# Refining a minibinder against the TM6 K-box domain

The target is the K-box domain of the Agamous-like MADS-box protein TM6 from Vitis vinifera.

Target sequence: YERMQENLRKLKEINNKLRREIRQRMGEDLGDLSIEDLRGLEQKMDASLGLVRERKYHVIKTQTETYRKKVRNLEEQHGNLLLNFEAKCDD

Starting binder: MESEEERRRRIRIIVRIKYLYAQIVLSTAKDEELVAEARERLRELFENNPNDPEKIAEGIEEIMDDFLAALAQ

This is the structural model for those sequences.
Amino acid sequence: YERMQENLRKLKEINNKLRREIRQRMGEDLGDLSIEDLRGLEQKMDASLGLVRERKYHVIKTQTETYRKKVRNLEEQHGNLLLNFEAKCDD
Amino acid sequence: MESEEERRRRIRIIVRIKYLYAQIVLSTAKDEELVAEARERLRELFENNPNDPEKIAEGIEEIMDDFLAALAQ
């Protein structure tokens, strides 16, 4: 329980830092960034989302299995929206 | 000189970045009703604009701005 609270605090800190960086970039219009910079930012955000989801699974697993299944299902639905967009725009 | 294909590639990456931002914010927010509303608006945005990545990018920004403003109240 104490390890879960410390892991949640670390996750919140990482997430807050990334929110500030993304907020600043989105406010300055991402169109000014090179493709290389955009790819780098995308990779950072994808890794951050993976960490957020992994931490949520860990916390929920120690609380209830029912909530774990609900969170996973919701995140898969949102991931499918992006994949469907990419499939339609690939050509 | 940029090409139309290069322009389309850039906007696709921008859409991915804005969507990833939205997912991170919504995954950490605690107001489940506001989160559910924002997720539904995102779903509708993609369904209603399947071949218009510029409109999707602008829509994600608008939805997330509305969400953050509502959360601050």

All structures and binding outcomes here are computed predictions, not laboratory measurements.

## The two ends of the first helix

The first mutant combines T28S, in the binder's first helix, with R39Y in its second. Predicted binding is essentially unchanged, and the starting design remains the incumbent, the best so far. Binder Thr28 originally rests against target Val52, while binder Arg39 has no stable partner. Neither new side chain can be placed reliably, so the contacts cannot explain the result.

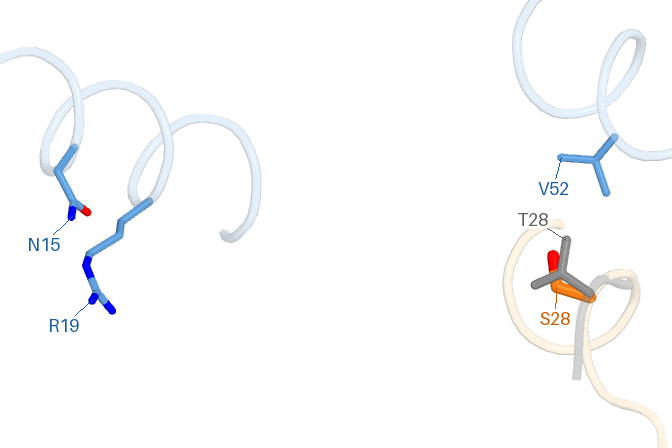
T28S with target Asn15, Arg19 and Val52, showing the old side chain in gray, the new one in orange and target residues in blue. These views use one predicted model apiece and draw its polar contacts as dashes; some don't hold up in repeat predictions, and the text doesn't count them.

Next, S27E in the first helix is paired with P53L in the third. Predicted binding improves, and this mutant becomes the incumbent. Binder Ser27 offers only a backbone hydrogen bond to target Lys56. Glutamate keeps that bond, lies against target Val52 and Arg53, and forms salt bridges with Arg53 and Lys56. Binder position 53 makes no lasting contact, so matching this basic patch is the likelier cause, although the substitutions are not tested separately.

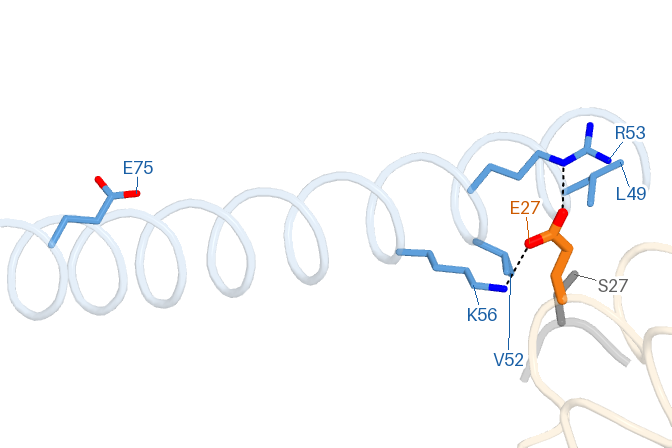
S27E beside target Leu49, Val52, Arg53 and Lys56.

R10Q, K18N and E27Y, spread along the first helix, together reduce predicted binding sharply and are discarded. In the incumbent, binder Arg10 hydrogen-bonds to the target backbone at Gly31 and Leu33, and binder Lys18 does so at target Gly27. The mutant has no dependable modelled position. Shorter amides may fail to reach that loop, and tyrosine lacks the charge for salt bridges.

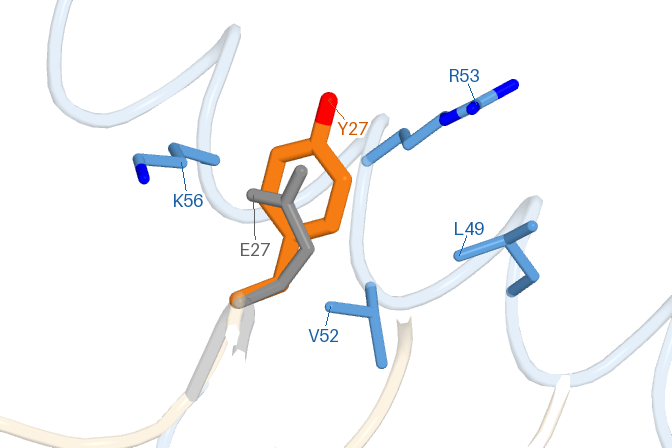
E27Y near target Val52, Arg53 and Lys56, with the old binder overlaid on the new pose.

The combination of R9E, Q23M and L68K is computed to be favorable, and all three are carried forward. Binder Arg9 sits near the like charge of target Arg39, and glutamate turns that repulsion into a salt bridge, a plausible source of the gain. Binder Met23 still touches target Leu49 but gives up glutamine's hydrogen bond to target Arg53. Lys68, in the binder's third helix, only grazes target Met26.

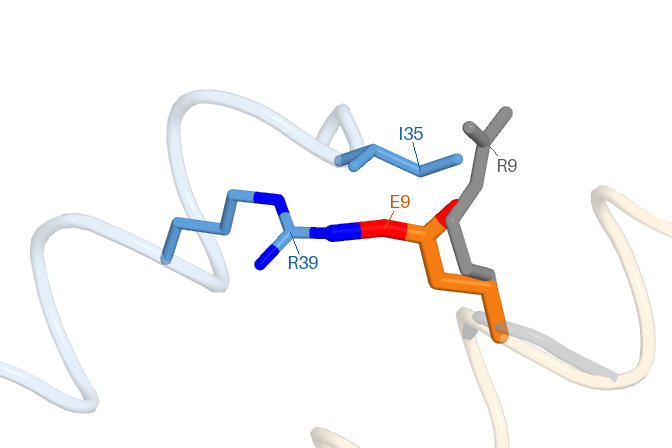
R9E beside target Ile35 and Arg39.

## The interface edge and the supporting helices

T28S returns alongside E37R in the second helix and K55A in the third. Predicted binding is reduced, so the incumbent stays. Binder residue 28 moves from target Val52 to target Leu8, and binder Ile14 loses target Leu30 and Leu38, suggesting a shifted pose. Neither of the other substituted positions holds a contact. Since an earlier mutant tolerates T28S, the missing methyl group alone is a doubtful explanation.

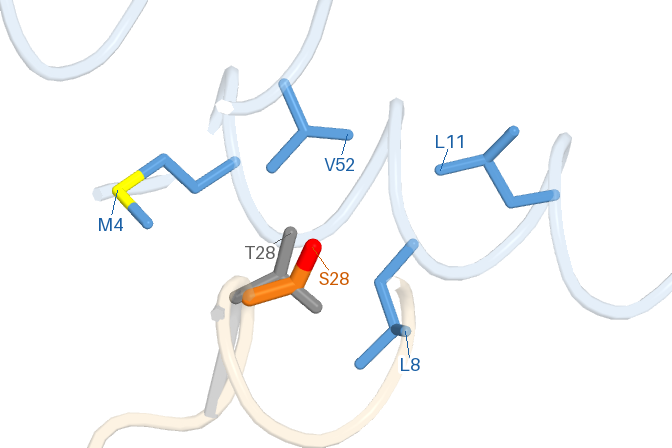
T28S with target Met4, Leu8, Leu11 and Val52, the old binder overlaid on the new pose.

With M1S at the N-terminus and I56Q and E58A in the third helix, predicted binding improves slightly, giving a new incumbent. None of these positions engages the target steadily, before or after. Binder Glu27 gains close contact with target Val52 and Lys56, but the contacts do not reveal how the substitutions would cause this.

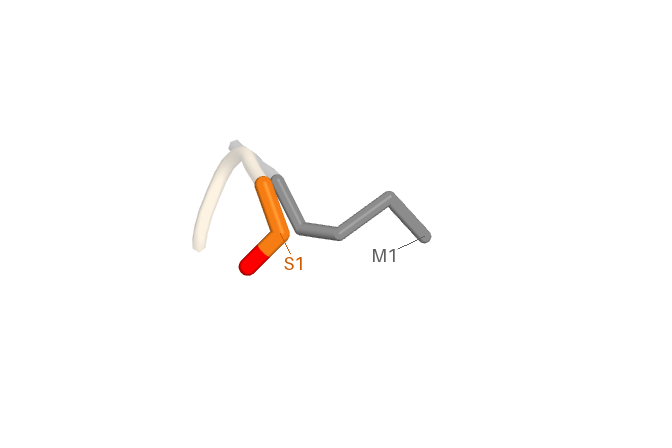
M1S, with no target residue near enough to draw.

## The central face and its charged borders

E9V, I14M and R16W, all in the first helix, are computed to be unfavorable together and are dropped. Binder Met14 retains isoleucine's contacts with target Leu30 and Leu38. However, binder Val9 loses the salt bridge to target Arg39, and binder Trp16 trades salt bridges with target Glu42 and Asp46 for a hydrogen bond to Glu42. Lost charge pairing probably contributes to the decline.

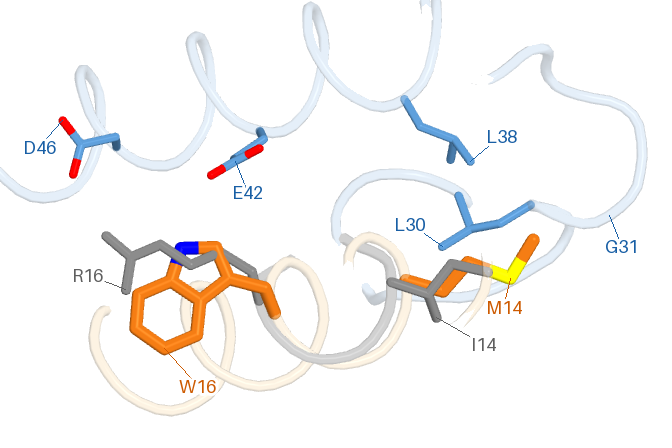
I14M and R16W with target Leu30, Leu38, Glu42 and Asp46.

For the mutant carrying I24R, E27A and E62Q, predicted binding is reduced, and the incumbent holds. Binder Ile24 lies against target Ser48 and Leu49, whereas arginine hydrogen-bonds to Ser48 and touches target Val52. Binder Ala27 keeps only the backbone bond to target Lys56, and binder position 62 stays out of contact. Removing an acid while adding a base likely suits the target's positive patch poorly.

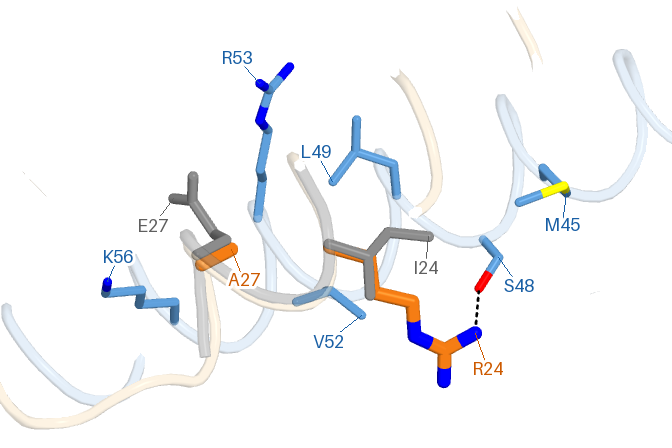
E27A and I24R with target Ser48, Leu49, Val52, Arg53 and Lys56.

Introducing E9W, I14W and T28L greatly reduces predicted binding, and none is kept. Binder Trp9 forfeits the salt bridge to target Arg39. Binder Trp14 leaves target Leu38 and spreads across target Arg25, Met26, Leu30 and Leu33, while neighboring binder Ile13 loses target Ile35 and Arg39. The indole may be too bulky for isoleucine's place. Binder Leu28 preserves the contact with target Val52.

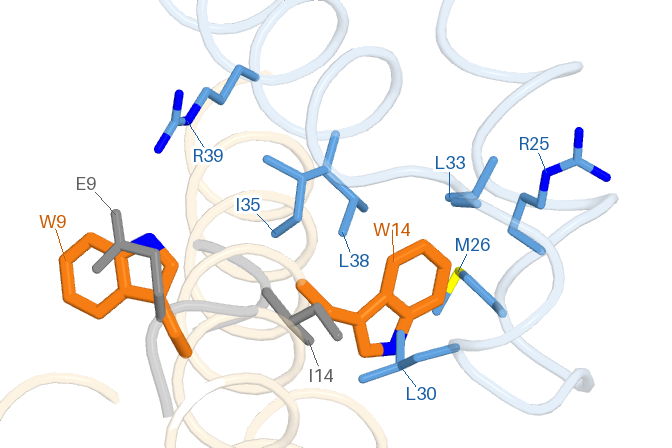
I14W and E9W with target Met26, Leu30, Leu33, Leu38 and Arg39.

I14W is then combined with I17Y and M23F. The set is computed to be strongly unfavorable and is rejected. In the incumbent, binder Ile17 nestles among target Leu30, Leu38, Leu41 and Glu42, sharing the first two with binder Ile14, while binder Met23 meets target Leu49. Aromatic rings could overcrowd this face, though the mutant's placement is too uncertain to confirm it.

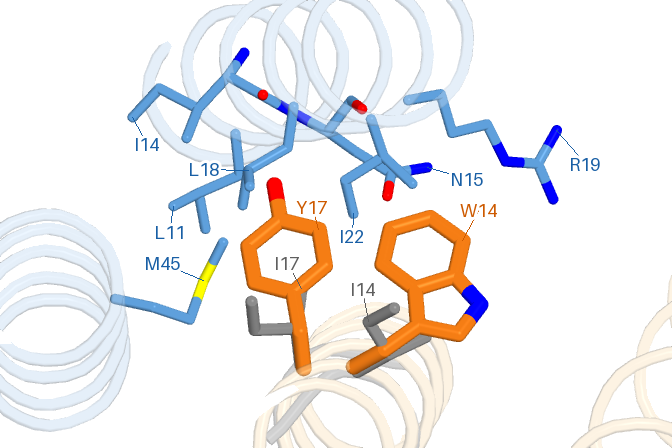
I17Y and I14W with target Ile14, Leu18, Ile22 and Met45, the old binder overlaid on the new pose.

With I13N, I24A and E27V, predicted binding drops steeply, leaving the incumbent in place. Binder Ile13 normally fits among target Ile35, Leu38, Arg39 and Glu42. Asparagine puts a polar group there, alanine offers less surface to target Leu49, and valine cannot pair with the basic patch. Any of these might matter, but again no reliable pose emerges.

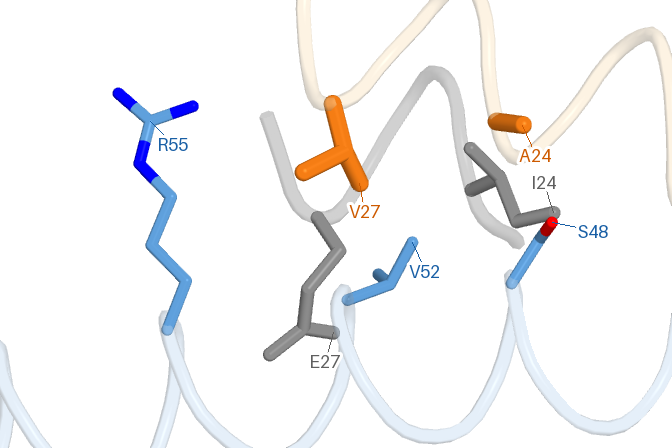
E27V and I24A with target Ser48, Val52 and Arg55, the old binder overlaid on the new pose.

The substitutions R10L, I13K and E27W reduce predicted binding and are set aside. Binder Leu10 still touches target Ile35 and Leu38 but loses the hydrogen bonds to the loop. Binder Lys13 pairs with target Glu42 yet brings positive charge near target Arg39, whose bridge to binder Glu9 disappears. Binder Trp27 covers target Leu49, Arg53, Lys56 and Tyr57 without salt bridges. The added surface apparently cannot offset these losses.

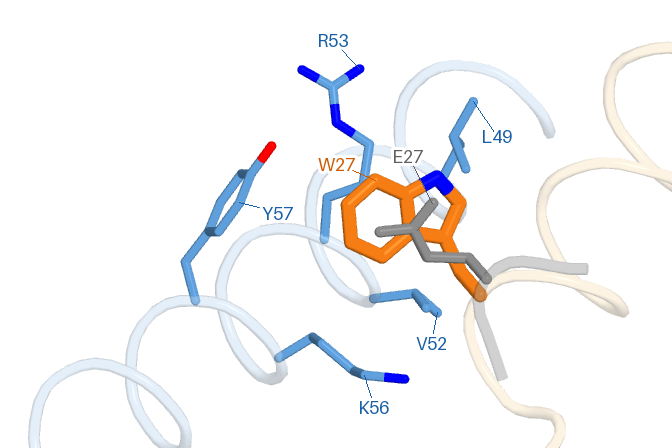
E27W with target Leu49, Arg53, Lys56 and Tyr57.

The adjacent substitutions I17F and K18S are computed to be highly unfavorable and are not retained. Binder Phe17 leaves target Leu30 and Leu38 for target Ile14, Leu18 and Met45, and binder Ser18 loses the hydrogen bond to target Gly27. The binder appears to reposition, perhaps because the ring fits poorly, the link to the loop is gone, or both.

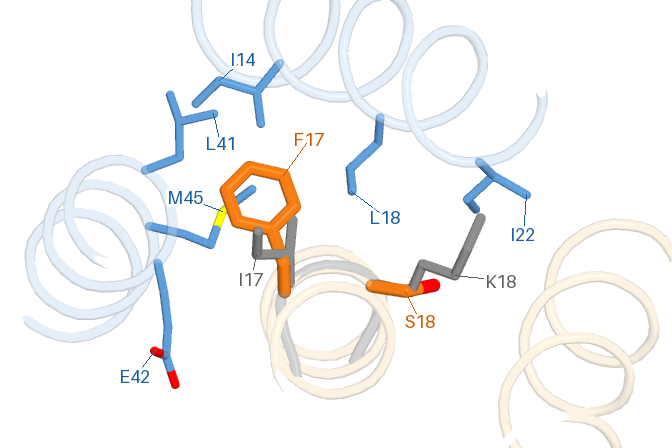
I17F and K18S with target Ile14, Leu18, Ile22 and Met45, the old binder overlaid on the new pose.

## Opposite the target's basic patch

M23E, I24E and E27D leave predicted binding about the same, so the incumbent stands. Binder Asp27 keeps the salt bridges to target Arg53 and Lys56, binder Glu23 adds one to Arg53, and binder Glu24 hydrogen-bonds to target Ser48. Losses elsewhere may cancel these gains: binder Arg10 releases target Gly31 and Ile35, and binder Ile17 releases target Leu38.

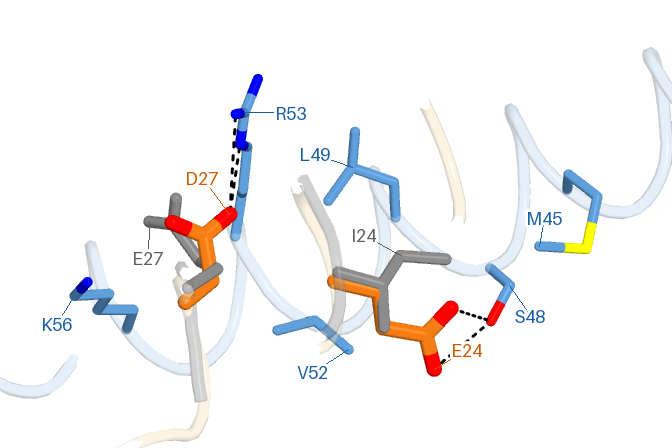
E27D and I24E with target Ser48, Val52, Arg53 and Lys56.

## The whole interface

The best design carries M1S, R9E, Q23M, S27E, P53L, I56Q, E58A and L68K. Its predicted binding is greatly improved over the start, with moderate confidence in the modelled interface.

Final binder: SESEEERRERIRIIVRIKYLYAMIVLETAKDEELVAEARERLRELFENNPNDLEKQAAGIEEIMDDFKAALAQ

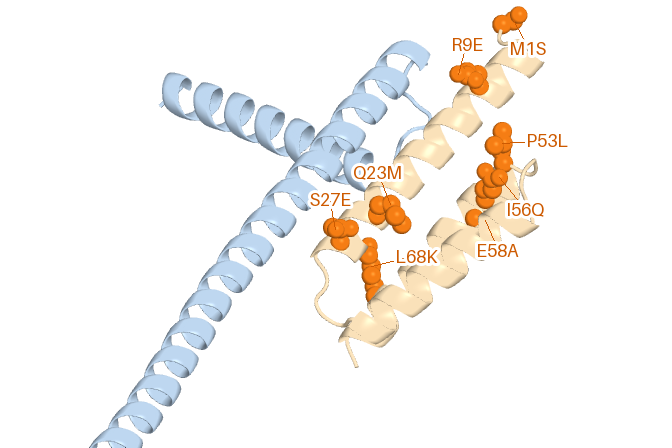
The final complex, with the target in pale blue, the binder in pale orange and side chains that differ from the start as orange spheres.

The predictions favor one binding helix with an aliphatic center. Binder Ile13, Ile14 and Ile17 cover the surface around target Leu38, and binder Leu20, Tyr21, Met23, Ile24 and Thr28 continue the strip past target Met45, Leu49 and Val52.

Around it, they favor complementary charges: binder Glu9 opposite target Arg39, binder Arg16 opposite target Glu42 and Asp46, and an acid at binder position 27 opposite target Arg53 and Lys56. Acids also appear tolerated at binder positions 23 and 24. Long hydrogen-bond donors, binder Arg10 and Lys18, reach the target's loop backbone.

The changes to avoid are aromatics at binder positions 14 and 17, polar residues at 13, and removal of the salt bridges or loop hydrogen bonds. Each preference is inferred from mutants carrying several substitutions at once.